# Designing a nanobody against a stress responsive A/B barrel domain

The target was a stress responsive A/B barrel domain from Algoriphagus. Its binding site combined a largely nonpolar helical surface with a nearby strand and adjoining loops.

Target sequence: MKKYIYFLPLILAIACAEKSEHHEEKEVHEEKHQETMAAKPDSVLRHNVFFSFKETSSQEDIQSVIDAFRNLQNEIDGIEAFEYGVNSSPEGLNQGLTHAFVLTFHSDAARDAYLPHPAHAAFGAILGPHLDKVTVVDYWSRP

Starting nanobody: EVQLVESGGGVVQPGGSLRLSCVASRIDIRLLIVAWYRQTPGNQRDWLATISPNGYTFYADSVKGRFTVSRDNAKNTVYLQMNSLRPEDTALYYCRDLNLGYWGQGTLVTVSS

Backbone model:
């Protein structure tokens, strides 16, 4: 949970004084409204990416994409975890998507820095020849 | 049914430029990840470039620096600007929706000296 520092008018008037805190704004971003739930201290942002691959791509091609995606952790700061798997759900509700990848971030800012990163663009160039379809879902985790 | 229609192909000399258009109907292009491909006779369609709904772009090494993908949401259209064209760029060019998998019909580009 983020610590609040509410201000008195006086403090606002001395805005140029040292504000020790300022990650602040970092946020928040507009979403103030979430009357809802403030992000819990242990909540994380999950960036979930689901692919299908072209029929003509080999298992070695697919493995190269997996390895490159995993390696983004070594090239881009802020990726706290990576995992992936192959769909094993028996209900047939995957809409043809076969591989799931989950990146974990601690903030919207980290995910937003990841998306335009040159290493992510380079990964996109490795993925492009093999990619058939894609779906992406981001969420903040809840118990 | 979603449709994608390419246009803008034609004959151009080496070093020239063309801009291809991919117009979507029955779906808002703002919801789509769109990619461009090209195909020579007897071969598979080769991926060239992708643009995400919020404008992130990705390029194959063979076209990076010469081709630019962009979108015009008001016209429900994705573009491929092709500069510094070479004879090897001669192909049928296709756009494709990577969300649902629909293909356009293709537009022919011929680069000849």
């Amino acid at each position: 949970m983020k610590k609040y520092i509410y201000f008195l008018p006086l403090i606002l008037a001395i805005a140029c004084a040292e504000k020790s805190e300022h990650h602040e704004e970092k946020e928040v971003h507009e979403e103030k409204h979430q009357e809802t739930m403030a992000a819990k201290p242990d909540s994380v942002l999950r960036h979930n990416v689901f692919f299908s691959f072209k029929e003509t791509s080999s298992q070695e091609d697919i493995q190269s994409v997996i390895d490159a995606f995993r390696n983004l952790q070594n090239e881009i700061d802020g990726i706290e975890a990576f995992e992936y798997g192959v769909n094993s759900s028996p209900e047939g509700l995957n809409q043809g998507l076969t591989h799931a990848f989950v990146l974990t971030f601690h903030s919207d800012a980290a995910r937003d820095a990841y998306l335009p990163h040159p290493a992510h663009a380079a990964f996109g160039a490795i993925l492009g020849p093999h990619l058939d379809k894609v779906t992406v879902v981001d969420y903040w985790s809840r118990p | 049914e979603v449709q994608l229609v390419e246009s803008g192909g034609g004959v151009v000399q080496p070093g020239g430029s063309l801009r291809l258009s991919c117009v979507a109907s029955r779906i808002d292009i703002r919801l789509l990840i769109v990619a461009w491909y090209r195909q020579t006779p007897g071969n598979q369609r080769d991926w060239l470039a992708t643009i995400s709904p919020n404008g992130y772009t990705f390029y194959a090494d063979s076209v990076k620096g010469r081709f630019t993908v962009s979108r015009d949401n008001a016209k429900n259209t994705v573009y491929l600007q092709m500069n510094s064209l070479r004879p090897e760029d001669t192909a049928l060019y296709y756009c494709r929706d990577l969300n649902l998998g629909y293909w356009g019909q293709g537009t022919l580009v011929t680069v000849s000296s």

All structures and effects on binding were computed, not measured. Numbering is sequential along each chain and follows no antibody scheme.

Initially, the binder's Trp47 (framework), Tyr56 and Phe58 (CDR2) covered the helical surface, while its CDR3 residues Arg96 and Leu98 engaged the strand. Framework Gln44 hydrogen-bonded to the target's Thr56. Each candidate introduced replacements into the template, meaning the best binder so far.

Candidate 1 carried Phe58Thr/Leu98Met/Leu100Gln. On the target, Phe58 had rested against His120, Ala121 and Gly124, Leu98 had shared a backbone hydrogen bond with Val134, and Leu100 had grazed Lys133. The replacements were predicted to impair binding. Met98 kept the bond and added contact with the target's Leu131, but Thr58 no longer reached His120, so losing the broad ring may have outweighed that gain.

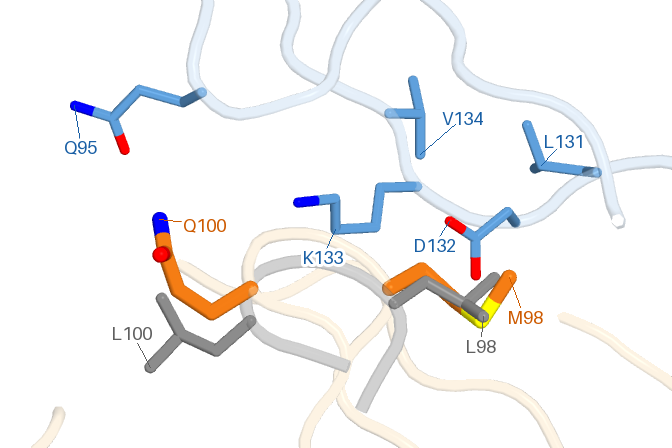
Leu98Met and Leu100Gln are shown with target Gln95 and Leu131 to Val134, with old side chains gray, new ones orange and target residues blue. In every panel, a dashed line is a polar contact in that particular model; only those that persist from model to model count as bonds in the text.

Candidate 2 introduced Ile33Met/Tyr59Asn/Asn99His. The old residues had only brushed the target: Ile33 at Val134, Tyr59 at Ala125, and Asn99 at Lys133 and Val134. This candidate was predicted to bind more tightly and became the template. His99 now lay against the target's Thr135, while the other two contacts stayed light. The added packing may have helped, though no replacement could be credited alone.

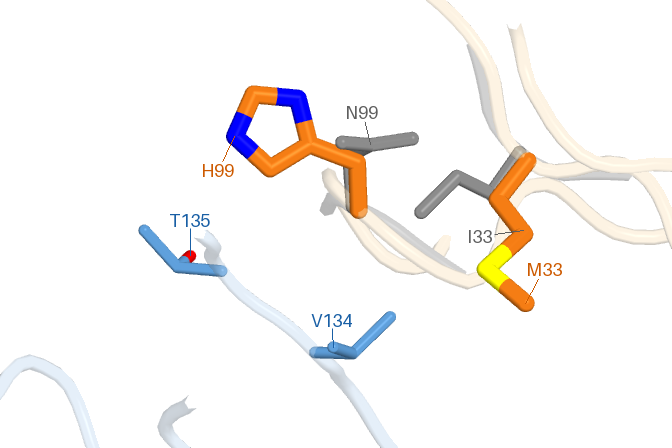
Asn99His and Ile33Met appear with target Val134 and Thr135.

Candidate 3 combined Tyr56Glu/Leu98Ile/Gly101Asp. Tyr56 had covered the target's Leu115 and Pro116, Leu98 had bonded to its Val134, and Gly101 had skimmed its Lys133. A much weaker binder was expected. No reliable complex emerged, but a charged glutamate was plausibly a poor partner for two nonpolar residues.

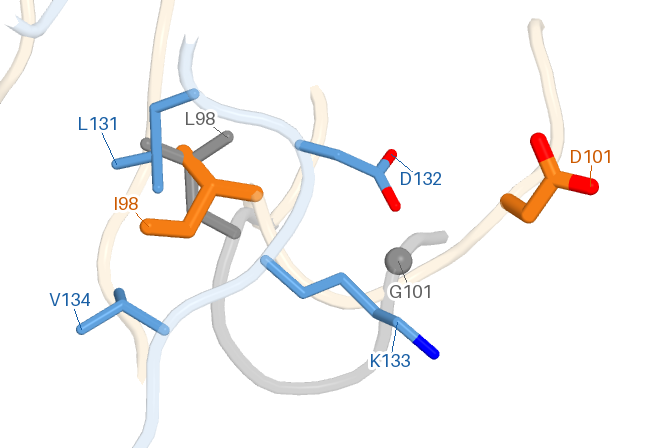
Leu98Ile and Gly101Asp are laid onto the template's pose beside target Leu131 to Val134.

Candidate 4 carried Asn54Leu/Leu98Arg/Gly101Asp. Asn54 and Gly101 had lightly touched the target's Leu115 and Lys133, respectively, and Leu98 had paired with its Val134. Binding was predicted to be greatly impaired. The nanobody took a different pose, with Leu54 against the target's Gln63 and Arg98 bonded to the target backbone at Gln73 and Ile79. These contacts apparently made a poor substitute for the original pairing.

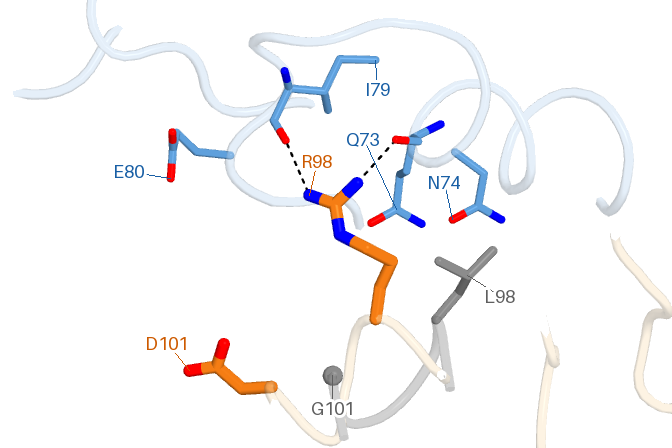
Leu98Arg and Gly101Asp appear with target Gln73, Asn74, Ile79 and Glu80, with the template laid onto the new pose.

Candidate 5 introduced Phe58Trp/Arg96Glu/Leu98Lys. Phe58 had lain on the target's helix, Arg96 had made a salt bridge and a hydrogen bond to its Asp132, and Leu98 had bonded to its Val134. The candidate was predicted to bind more weakly. Trp58 kept the helix contacts, Lys98 added bonds to the target backbone at Leu131 and Asp132, and Met33 settled against Val134. However, the salt bridge and the binder's Gln44 bond disappeared, and Lys98 approached the target's like-charged Lys54, suggesting poorer electrostatics.

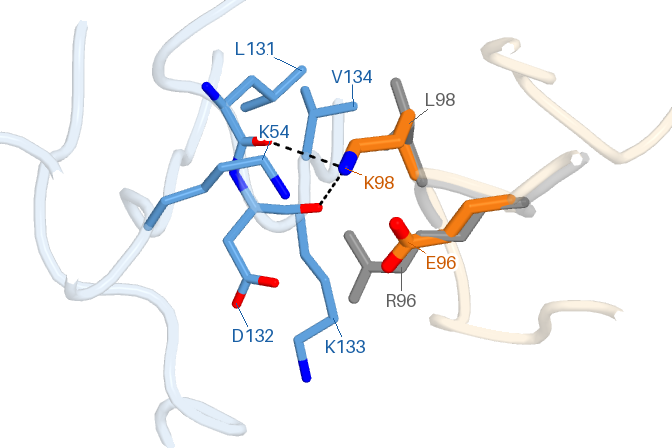
Leu98Lys and Arg96Glu are shown with target Lys54 and Leu131 to Val134.

Candidate 6 combined Tyr56Glu/Phe58Asp/Gly101Arg. The two rings had covered the target's helical surface, while Gly101 had grazed its Lys133. The replacements were predicted to impair binding severely, and no dependable pose was found. Burying carboxylates where aromatic rings had sat would probably cost hydration with little in return.

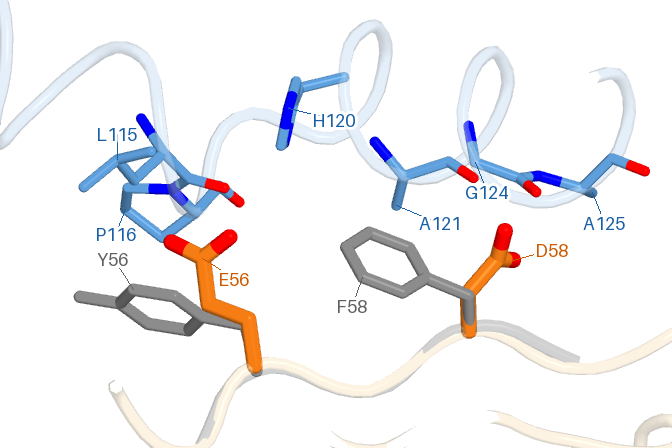
Phe58Asp and Tyr56Glu are laid onto the template's pose near target Leu115, Pro116, His120, Ala121 and Gly124.

Candidate 7 carried Thr57Ser/His99Asn/Leu100Glu. Thr57 had lacked a steady contact, His99 had leaned on the target's Thr135, and Leu100 had brushed its Lys133. Predicted binding was essentially unchanged, so the template stayed. Asn99 bonded to the target backbone at Val134 and Met33 packed against that residue, while the binder's Gln44 lost its bond. Gains and losses may have cancelled.

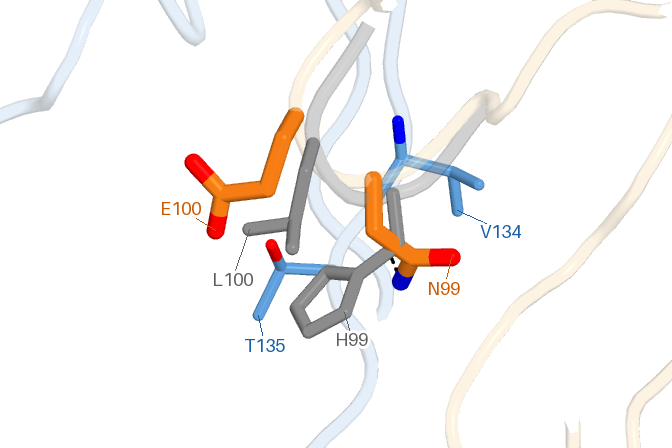
His99Asn and Leu100Glu appear with target Val134 and Thr135.

Candidate 8 introduced Tyr56His/Phe58Tyr/Leu98Pro, changing two rings on the target's helical surface and the residue paired with its Val134. It was predicted to bind far more weakly and could not be placed reliably. Proline lacks an amide hydrogen and restricts the backbone, so it may have disrupted the pairing, although the ring changes could also have contributed.

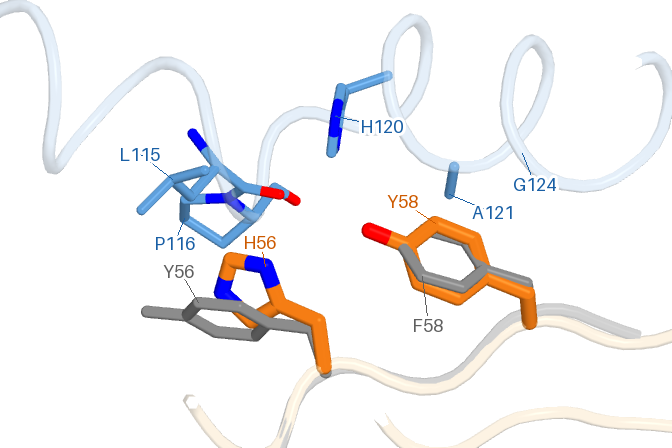
Phe58Tyr and Tyr56His are laid onto the template's pose near target Leu115, Pro116, His120, Ala121 and Gly124.

Candidate 9 combined Tyr56Asn/Phe58Tyr/Leu100Glu, altering the same two rings and a light contact with the target's Lys133. It was expected to be a far weaker binder. Its pose was uncertain, but the small, polar Asn56 probably could not cover the target's Leu115 and Pro116 as tyrosine had.

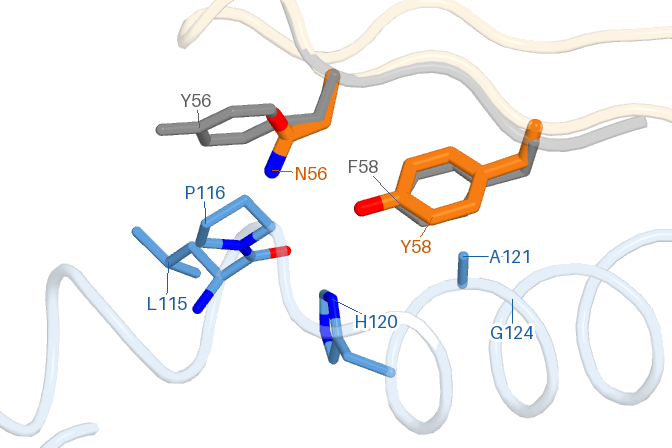
Phe58Tyr and Tyr56Asn are overlaid on the template's pose with target Leu115, Pro116, His120, Ala121 and Gly124.

Candidate 10 carried Tyr56Phe/Asn59Pro/Arg96Ile. On the target, Tyr56 had covered Leu115 and Pro116, Asn59 had skimmed Ala125, and Arg96 had held Asp132. Much weaker binding was predicted, with no trustworthy pose. Isoleucine could not form the salt bridge and proline may have strained the backbone, leaving the effect of removing tyrosine's hydroxyl unknown.

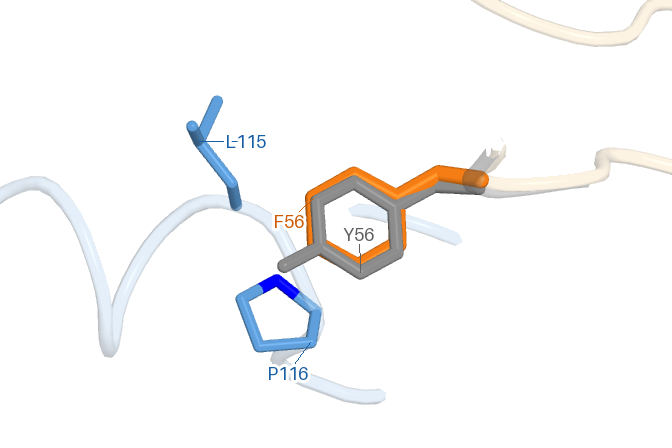
Tyr56Phe is laid onto the template's pose beside target Leu115 and Pro116.

Candidate 11 introduced Tyr56Phe/Phe58Asn/Arg96Tyr at two contacts with the target's helical surface and the salt bridge to its Asp132. The set was predicted to impair binding greatly. No convincing complex formed, perhaps because the ring at position 58 and the charge at position 96 were removed together.

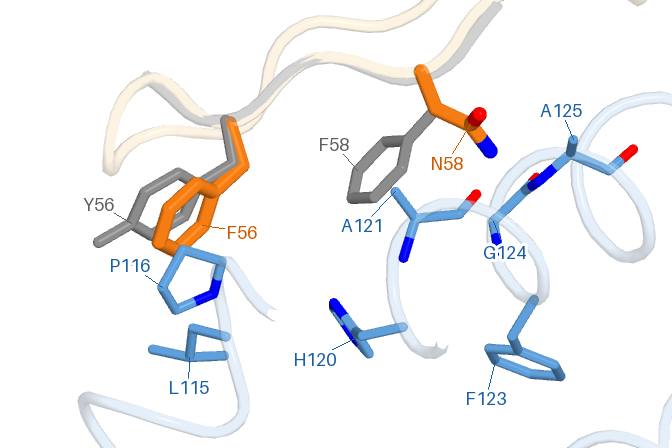
Phe58Asn and Tyr56Phe are overlaid on the template's pose near target Leu115, Pro116, His120, Phe123 and Gly124.

Candidate 12 combined Arg96Trp/Leu98Phe/Leu100Tyr, whose predecessors had met the target's Asp132, Val134 and, lightly, Lys133. A much weaker binder was expected, and its position remained unresolved. Three bulky rings may have crowded the strand while offering no positive charge to Asp132.

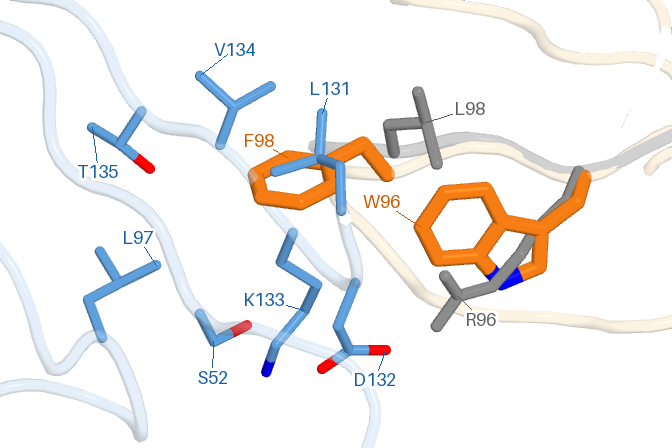
Leu98Phe and Arg96Trp are laid onto the template's pose with target Ser52, Leu97 and Leu131 to Thr135.

Candidate 13 carried Asp28Glu/Met33Ile/Phe58Tyr. Asp28 had made no lasting contact, Met33 had grazed the target's Val134, and Phe58 had rested on its helix. The candidate was predicted to bind far more weakly. With no reliable pose, contacts could not explain so large an effect from such conservative replacements.

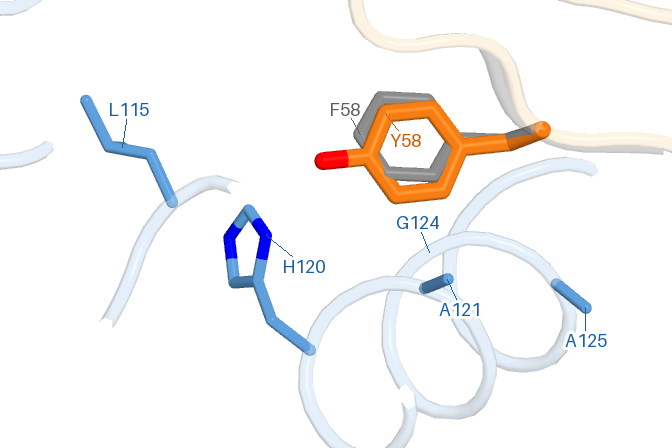
Phe58Tyr is overlaid on the template's pose near target Leu115, His120, Ala121, Gly124 and Ala125.

Candidate 14 introduced Asn54Ala/Phe58Tyr/Arg96Ser. Asn54 had brushed the target's Leu115, Phe58 had covered its helix, and Arg96 had paired with its Asp132. These replacements were predicted to impair binding severely. The pose shifted and none of the new residues held a steady contact, consistent with the loss of an anchor at position 96.

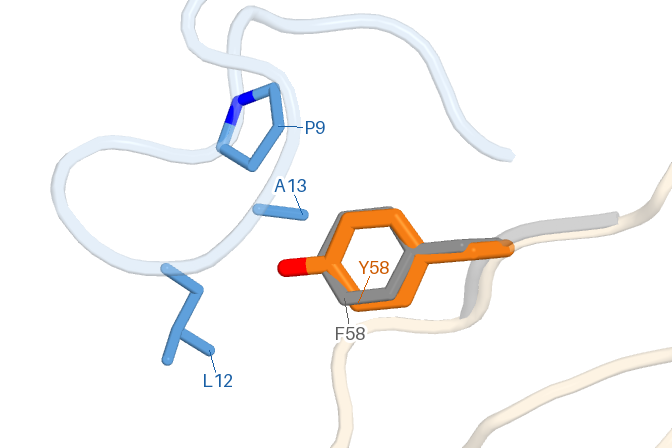
Phe58Tyr appears with target Pro9, Leu12 and Ala13, with the template laid onto the new pose.

Candidate 15 combined Asn54Met/Asn59Thr/His99Asn. The asparagines had lightly touched the target's Leu115 and Ala125, respectively, and His99 had lain against its Thr135. The combination was predicted to improve binding and became the template. Asn99 bonded to the target backbone at Val134, while Met54 and Thr59 stayed peripheral. Because His99Asn had brought no net gain in candidate 7, the other two may have contributed, though their contacts did not show how.

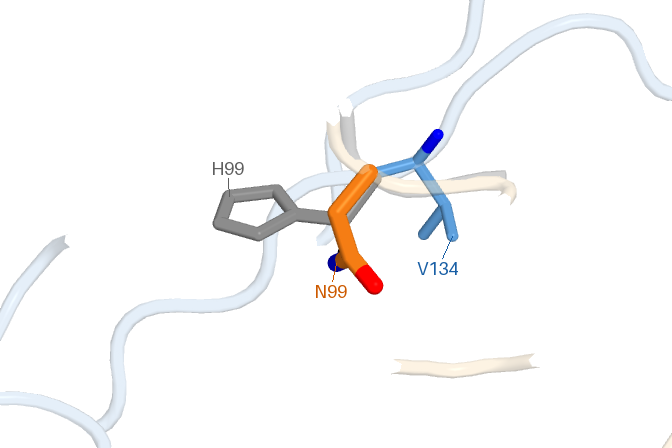
His99Asn appears with target Val134, with the earlier binder laid onto the new pose.

Candidate 16 carried Ile29Leu/Phe58Tyr/Leu100Glu. Ile29 had lacked a steady contact, Phe58 had met the target's His120, Ala121 and Gly124, and Leu100 had skimmed its Lys133. About equal binding was predicted, and the template was kept. Despite a shifted pose, Tyr58 retained all three partners. Tyrosine therefore seemed tolerable here, and its earlier results may have reflected the accompanying replacements or the older template.

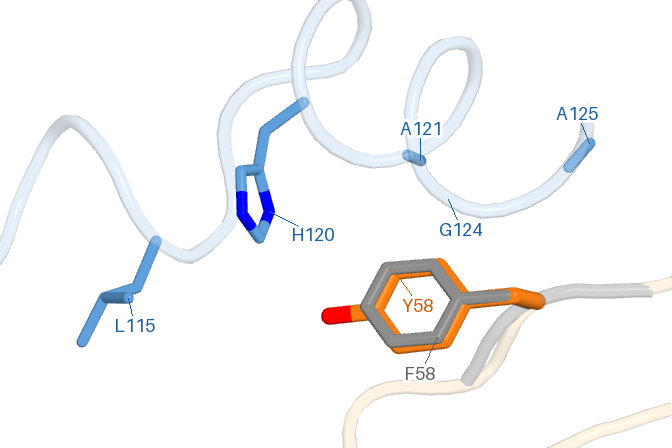
Phe58Tyr is shown with target Leu115, His120, Ala121, Gly124 and Ala125.

Candidate 17 introduced Arg26His/Leu31Phe/Leu100Phe. The first two positions, in CDR1, had made no lasting contact, and Leu100 had grazed the target's Lys133. Predicted binding hardly changed, leaving the template in place. The new residues were just as peripheral, which probably explained their lack of effect.

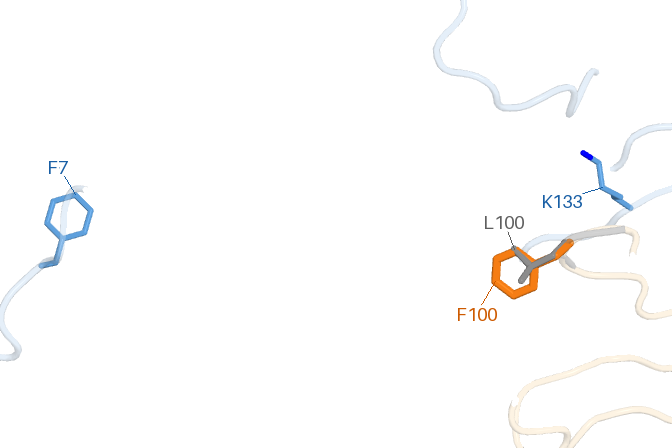
Leu100Phe appears with target Phe7 and Lys133.

Candidate 18 combined Leu98Thr/Leu100Glu/Gly101Tyr. Leu98 had bonded to the target's Val134, and the other two had brushed its Lys133. The candidate was expected to be a much weaker binder. In a shifted pose, Thr98 met the target's Leu131 but lost the backbone bond, and Glu100 had no steady partner. Tyr101 lay against the target's Asp132 and Lys133 and hydrogen-bonded to the aspartate, which Arg96 no longer held. The tyrosine may have displaced a more valuable interaction.

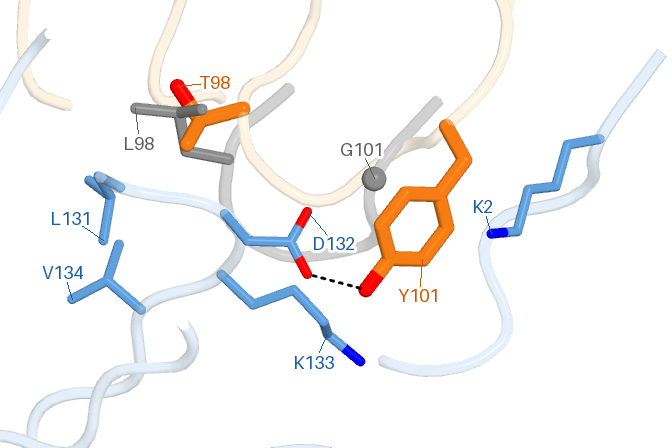
Leu98Thr and Gly101Tyr are shown with target Lys2 and Leu131 to Val134.

The best design overall was candidate 15, which had a confidently modelled interface and was predicted to bind far more tightly than the start. Its net replacements were Ile33Met/Asn54Met/Tyr59Thr, since position 99 had returned to asparagine.

Final nanobody: EVQLVESGGGVVQPGGSLRLSCVASRIDIRLLMVAWYRQTPGNQRDWLATISPMGYTFTADSVKGRFTVSRDNAKNTVYLQMNSLRPEDTALYYCRDLNLGYWGQGTLVTVSS

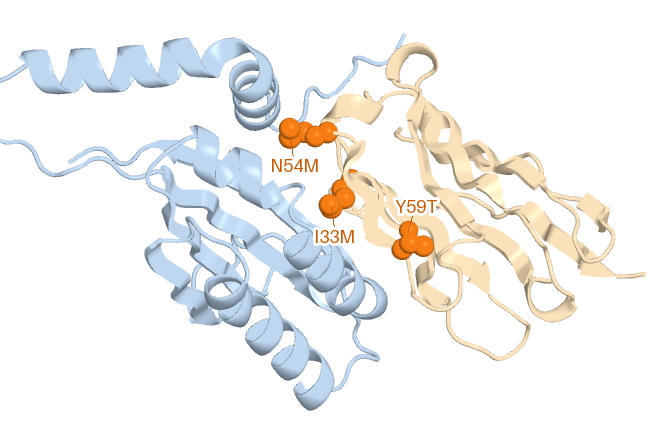
The final complex is shown with the target pale blue, the binder pale orange and side chains that differ from the start as orange spheres.

On the target's helical surface, the predictions favored aromatic binder residues: Trp47 against Ala125, Gly128 and Pro129, Tyr56 against Leu115 and Pro116, and Phe58 against His120, Ala121 and Gly124. Small target residues such as glycine and alanine probably let these rings lie close. Along the target's strand, they favored a positive Arg96 for Asp132, with Leu98 and Asn99 hydrogen-bonding to the backbone of Val134 and Met33 packing against it. The binder's polar Gln44 added a bond to the target's Thr56.

Predicted gains came from the rim of this interface, ending with methionines at binder positions 33 and 54 and threonine at 59, while position 100 tolerated glutamate or phenylalanine. The predictions disfavored small polar or acidic residues at 58 and every combination that replaced Tyr56, Arg96, Leu98 or Gly101. Because replacements always came together, individual roles remained inferences, but the pattern favored preserving the aromatic patch, salt bridge and backbone pairing while varying the residues around them.